Designing a minibinder against a Pseudomonas DUF3077 protein

The target is a DUF3077 domain-containing protein from Pseudomonas, possibly a single domain of it. Its binding site is a mostly helical surface, where nonpolar side chains lie alongside polar and charged ones.

Target sequence: MNLSPVNTTAGVATFSNCTAASEPLFRVNPGVPSTEALAQASVLMDCINRLTLIGGVDDEGGAPIWAAHYLGEQVKALIDDVGMGLRDGRGAKEAD

The starting binder has 66 residues and meets the site with two helices.

Starting sequence: MSIEERIAAQQEKVDAKIAELRRVMESPDSSIEAKIEVLSQDLELFKELFRLFEELLAEKEAEENN

Structure prediction before any mutation:
Amino acid sequence: MNLSPVNTTAGVATFSNCTAASEPLFRVNPGVPSTEALAQASVLMDCINRLTLIGGVDDEGGAPIWAAHYLGEQVKALIDDVGMGLRDGRGAKEAD
Amino acid sequence: MSIEERIAAQQEKVDAKIAELRRVMESPDSSIEAKIEVLSQDLELFKELFRLFEELLAEKEAEENN
Repeated sequence: MNLSPVNTTAGVATFSNCTAASEPLFRVNPGVPSTEALAQASVLMDCINRLTLIGGVDDEGGAPIWAAHYLGEQVKALIDDVGMGLRDGRGAKEAD
Repeated sequence: MSIEERIAAQQEKVDAKIAELRRVMESPDSSIEAKIEVLSQDLELFKELFRLFEELLAEKEAEENN
């Protein structure tokens, strides 16, 4: 509608693939305001930074580093889905 | 280049780094230091991609208000 002119997630980007089937476990939900999705990605990037530092100083660094890796996949999916939502909306509507 | 072209180029860099990170994380021979280095590189690429998206979103909103 006119009140929310396609500045939302597309609901297409996926993450956390199963190795054997190459099937994703998760998908970004459609219709999330893009600014909220990007704000979440920013929080996750801060978490990645901290987890990487923890992994660098701890003999048990495996778990924090794996967590950082999985959060990175989420960050990528969020940003990609925002991009897909933005691409879908503005340029095409003005072409009329 | 346009912001959209810069984003596409940065997305390709992030995609390649994530693929590298997956290989490093799953390798029994990769040290924790190697994993940390690839993660740090990935985070830097995310920061730039995030900045480009903020720029794009700001441009879209400015056009909407004018």

All structures and binding outcomes here are computed predictions, with no measured affinities behind them. Each trial alters the baseline, the best design so far, and is compared with it. Target residues are marked as such; all others belong to the binder.

Trial 1. What does L56W do in helix 2, where Leu56 rests against target Leu86? Result: The modelled interface deteriorates sharply, and the baseline stays. No reliable pose emerges, so contacts cannot explain the loss in this sequence.

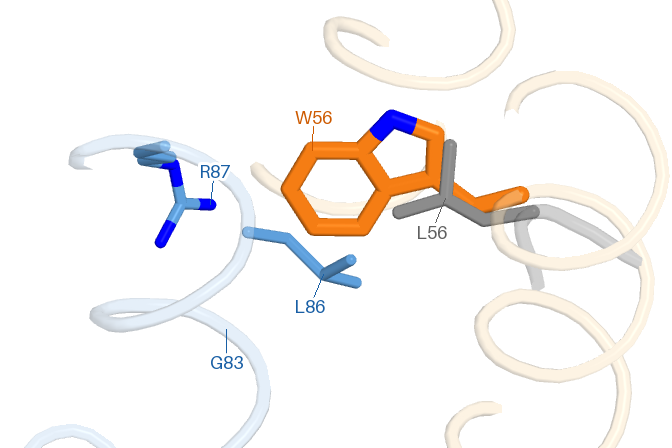
L56W beside target Gly83, Leu86 and Arg87, with the old side chain gray, the new one orange and target residues blue. Throughout, dashed lines are the polar contacts of just the one model drawn; a bond that most other predictions lack is treated as absent in the text.

Trial 2. How do R22L, L39F, F46I and E64A fare together? Arg22 in helix 1 forms a salt bridge with target Glu73. In helix 2, Leu39 touches target Ile65 and Ala68, Phe46 meets target Met45, Gly72, Val75 and Lys76, and Glu64 has no steady partner. Result: The variant comes out far behind in the prediction and is dropped. Its placement is uncertain; the lost charge pair or reshaped nonpolar face could be responsible.

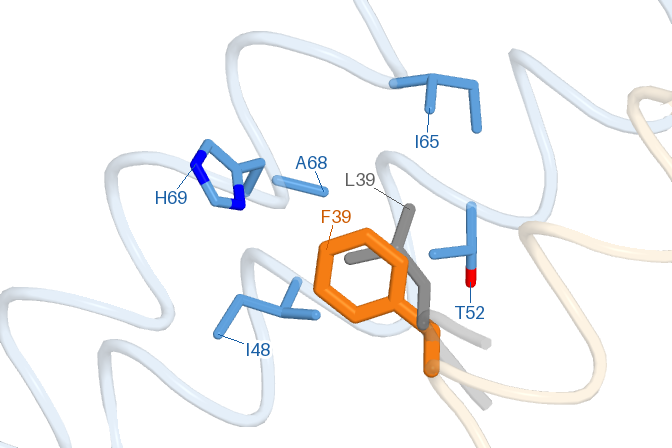
L39F near target Ile65, Ala68 and His69.

Trial 3. What follows from M25S in helix 1, where Met25 lies against target Ile65, Trp66 and His69? Result: The design is predicted to bind much more weakly and is discarded. It has no dependable pose, probably because serine is too short and polar to cover this patch.

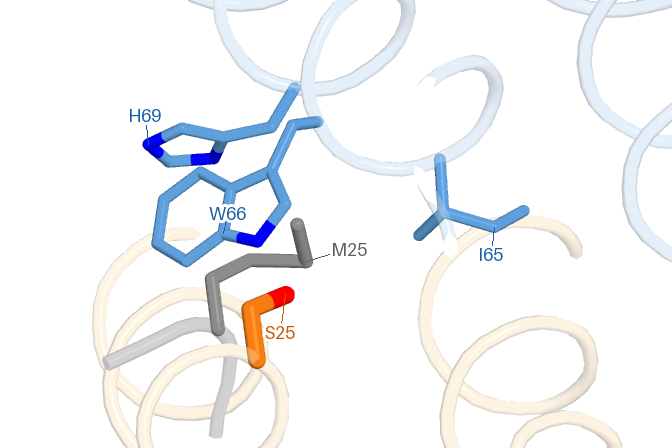
M25S with target Ile65, Trp66 and His69.

Trial 4. What do I32K and E54L change in helix 2, where Ile32 touches target Ile65 and Glu54 lacks a steady contact? Result: The modelled interface improves, and both substitutions enter the baseline. Lys32 still touches target Ile65 and hydrogen-bonds to the backbone of target Gly55 and Asp58. Leu54 grazes target Leu38, and Leu39 gains target His69. Lysine's long carbon chain and charged tip plausibly suit this spot, though neither substitution is tested alone.

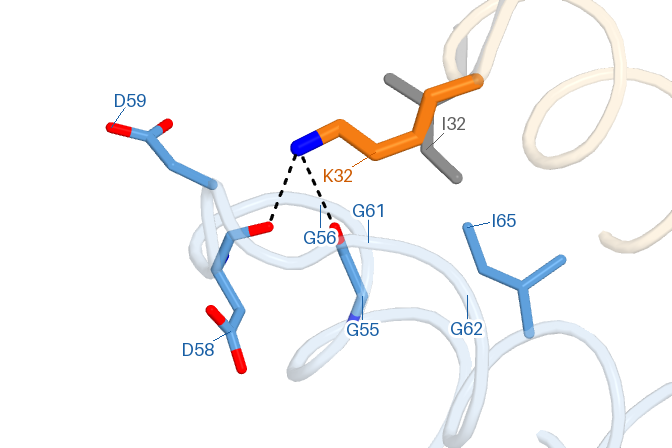
I32K among target Gly55, Asp58 and Ile65.

Trial 5. What happens with I18D, K35I, F50V and E64L? Ile18 in helix 1 touches target Lys76. In helix 2, Lys35 meets target Ile65, Phe50 covers target Leu38, Ser42 and Met45, and Glu64 is free. Result: Predicted binding is about level, so the baseline stands. Asp18 and Ile35 keep the same partners, Val50 trades target Ser42 for target Ile79, and Leu64 brushes target Pro5. Packing gains and losses elsewhere may cancel.

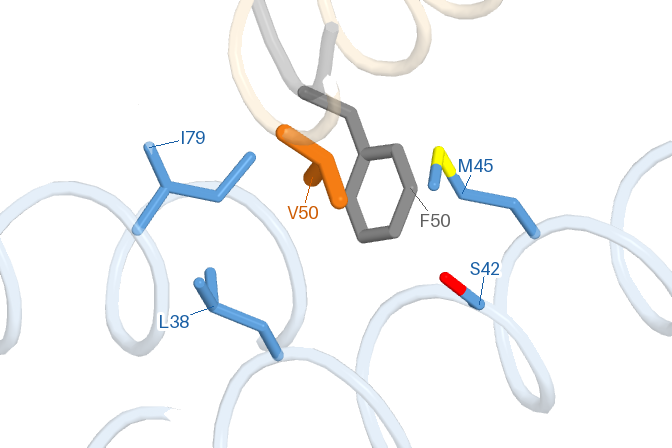
F50V facing target Leu38, Ser42, Met45 and Ile79.

Trial 6. How does the design respond to Q11H and I36H? Gln11 in helix 1 hydrogen-bonds to target Asp80, and Ile36 in helix 2 sits against target Thr52 and Ile65. Result: It falls far behind in the prediction, and neither is kept. No pose is trustworthy. A polar ring may fit poorly at position 36, but the change at 11 could also matter.

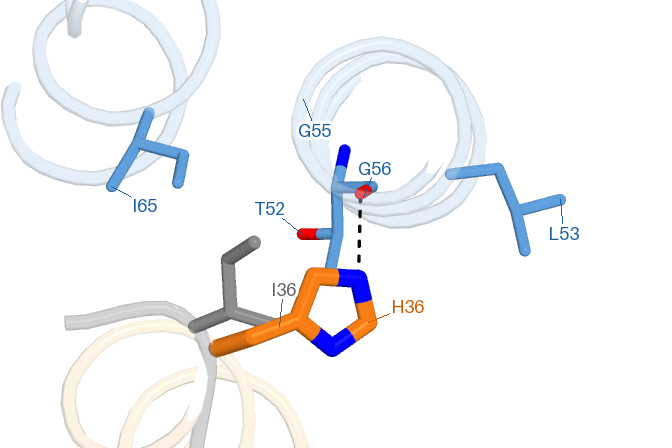
I36H near target Thr52, Gly55 and Ile65.

Trial 7. What comes of L39M and F46Y? Leu39 touches target Ile65, Ala68 and His69, while Phe46 lies on target Met45, Gly72, Val75 and Lys76. Result: The modelled interface deteriorates greatly, and the pair is dropped. Met39 keeps leucine's partners, but Tyr46 loses target Met45. Burying a hydroxyl here may be costly, although methionine could share the blame.

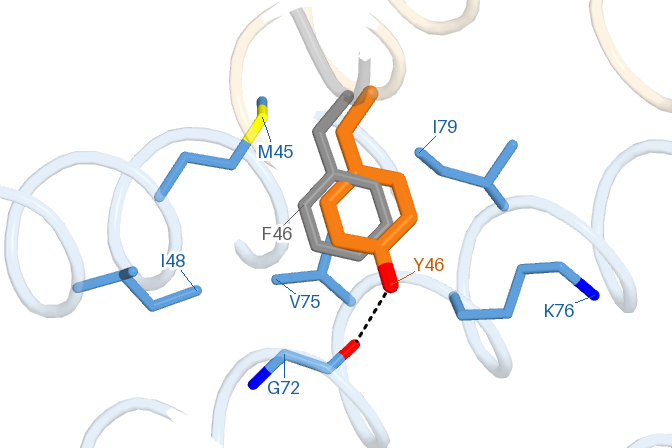
F46Y among target Met45, Gly72, Val75 and Lys76.

Trial 8. What is the effect of I36L, K47V, L49I and K60D, all in helix 2? Ile36 touches target Thr52 and Ile65, Lys47 skims target Met45, Leu49 meets target Ile79, and Lys60 sits near the like charge of target Arg90. Result: Much weaker binding is predicted, and the baseline holds. Leu36 shifts from target Thr52 to target Gly55 and Gly56. Val47 and Ile49 pack against the same partners, while Asp60 gains a salt bridge to target Arg90 and a hydrogen bond to target Asn7. These contacts do not readily explain the loss.

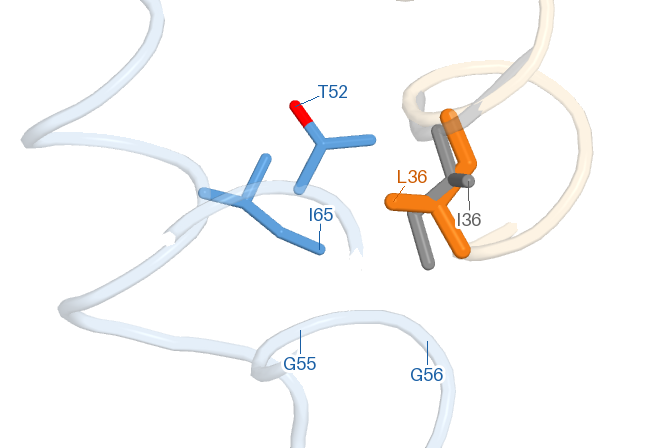
I36L with target Thr52, Gly55, Gly56 and Ile65.

Trial 9. Where do I18Y and K32S lead, given that Ile18 touches target Lys76 and Lys32 engages target Gly55, Asp58 and Ile65? Result: The prediction scarcely moves, and neither is adopted. Tyr18 stays on target Lys76, Ser32 hydrogen-bonds to target Asp59, and Arg22 loses its salt bridge. Serine's new bond may stand in for those of lysine.

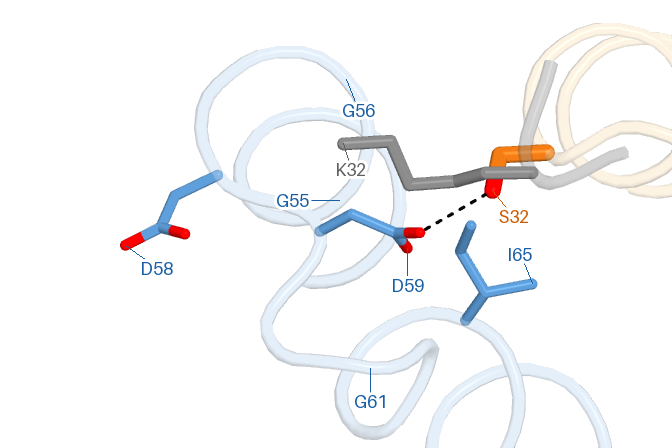
K32S near target Gly55, Asp58, Asp59 and Ile65.

Trial 10. What about I36T and L54M, where Ile36 contacts target Thr52 and Ile65, and Leu54 just reaches target Leu38? Result: The modelled interface is about as good as before, leaving the baseline in place. Thr36 keeps both partners, perhaps because it branches like isoleucine. Met54 settles against target Leu38, while Lys32 loses its bond to target Gly55.

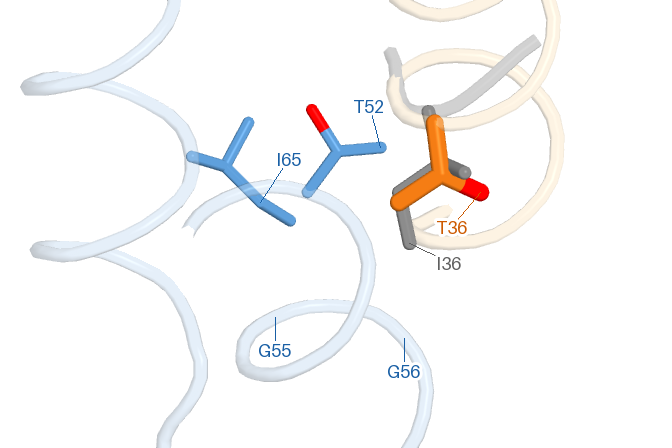
I36T beside target Thr52 and Ile65.

Trial 11. How do K35N, F53Y, L56M and E64P affect helix 2? Lys35 touches target Ile65, Phe53 covers target Leu38, Ile79, Val82 and Gly83, Leu56 meets target Leu86, and Glu64 is unengaged. Result: The set comes out far behind in the prediction and is abandoned. Tyr53 loses target Leu38 and Val82, while contacts at the other three positions are unchanged. The hydroxyl may disturb a nonpolar patch, but its effect is not isolated.

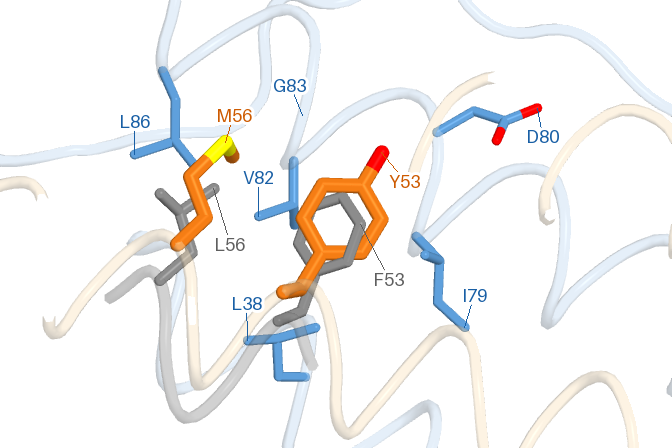
F53Y and L56M with target Leu38, Ile79, Val82 and Leu86.

Trial 12. What does F50R do where Phe50 lies across target Leu38, Ser42 and Met45? Result: The design is predicted to bind more tightly and becomes the baseline. Arg50 retains those partners and hydrogen-bonds to the backbone of target Leu38, which Leu54 now contacts more fully. Arginine's stem likely preserves packing while its tip adds a polar anchor. The gain comes despite Gln11 losing its bond to target Asp80.

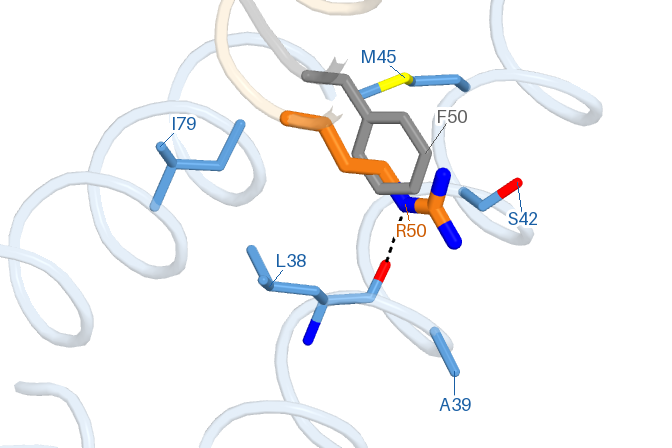
F50R facing target Leu38, Ser42 and Met45.

Trial 13. What does S40Q change in helix 2, where Ser40 has no lasting target contact? Result: Predicted binding is essentially unchanged, as is the baseline. Gln40 only grazes target Thr52, probably too lightly to matter.

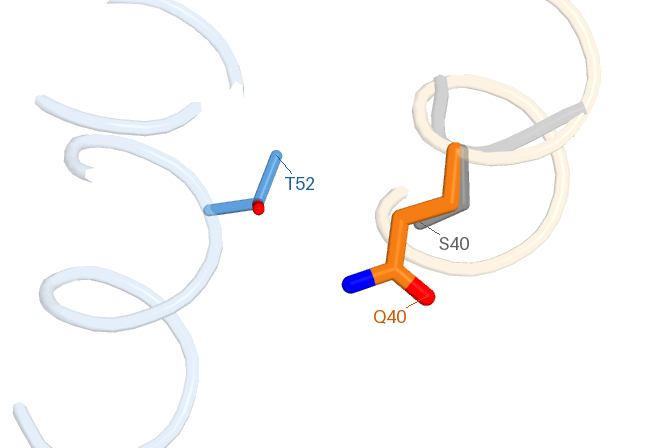
S40Q beside target Thr52.

Trial 14. How do A8E, S40Q, L56W and L57T behave together? Ala8 in helix 1 and Ser40 lack steady partners, Leu56 touches target Leu86, and Leu57 meets target Asn7, Ser34 and Leu86. Result: The combination comes out ahead in the prediction, and all four carry forward. Glu8 stays free, Gln40 hydrogen-bonds to target Thr52, Trp56 spans target Leu86 and Arg87, and Thr57 makes only glancing contacts. Glu61 and Glu64 gain hydrogen bonds to target Asn7. L56W alone fares badly in trial 1, so context appears to matter: the smaller Thr57 or the substitutions adopted since may help accommodate the ring.

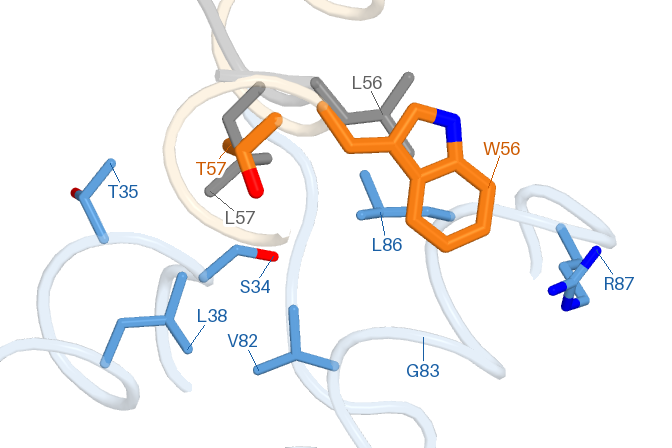
L57T and L56W near target Ser34, Leu38, Leu86 and Arg87.

Trial 15. What happens with the reversal R50F, where Arg50 bonds to the backbone of target Leu38 and also touches target Ser42 and Met45? Result: The modelled interface deteriorates, so Arg50 stays. Phe50 keeps the packing but cannot make the hydrogen bond. Gln40 and Glu61 also lose bonds, and Leu54 loses packing. This supports the inference that arginine's polar tip helps seat the helix.

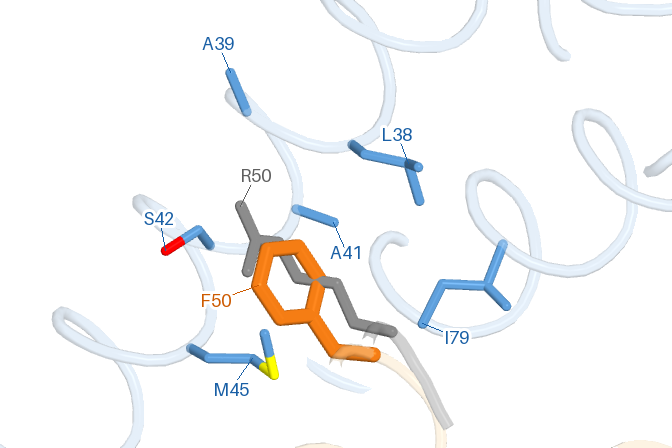
R50F with target Leu38, Ser42 and Met45.

Trial 16. What follows from R22K and Q40E, where Arg22 pairs with target Glu73 and Gln40 hydrogen-bonds to target Thr52? Result: The variant roughly ties in the prediction and is not retained. Lys22 has no steady partner, and Glu40 merely brushes target Thr52, suggesting that neither lost interaction is essential.

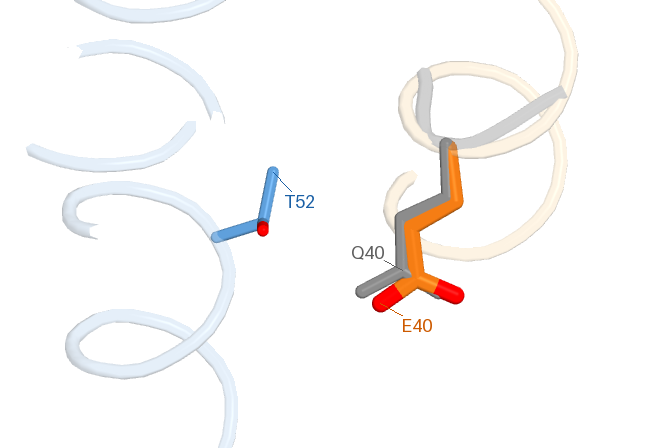
Q40E beside target Thr52.

The best design overall comes from trial 14. It carries A8E, I32K, S40Q, F50R, E54L, L56W and L57T, has a confidently modelled interface, and comes out far ahead of the start in the prediction.

Final sequence: MSIEERIEAQQEKVDAKIAELRRVMESPDSSKEAKIEVLQQDLELFKELRRLFLEWTAEKEAEENN

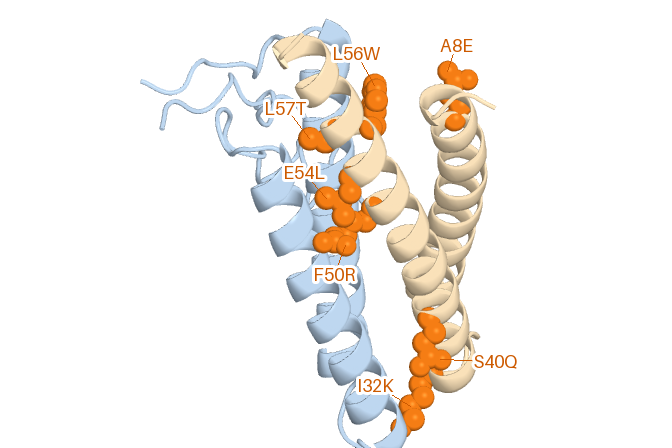
The final complex, with the target pale blue, the binder pale orange and side chains that differ from the start as orange spheres.

For this target, the predictions favor a nonpolar face along helix 2. Leu39 meets target Ala68 and His69, Leu43 meets target Met45 and Ile48, and Phe46, Leu49 and Phe53 cover the target helix from Gly72 to Gly83. Helix 1 adds a long nonpolar side chain, Met25, against target Ile65 and Trp66.

Around this core, the predictions favor side chains that both pack and hydrogen-bond to the target backbone. Arg50 has the clearest support, while Lys32 comes out ahead together with Leu54. Trp56 is favored only in the company of other substitutions. Positions 18 and 40 appear tolerant, and the Arg22 salt bridge seems dispensable.

The predictions argue against serine at 25 and a return to phenylalanine at 50. Less certainly, because these come in groups, they also discourage tyrosine at 46 or 53, isoleucine at 46, phenylalanine or methionine at 39, and histidine or leucine at 36, where isoleucine and threonine both fit.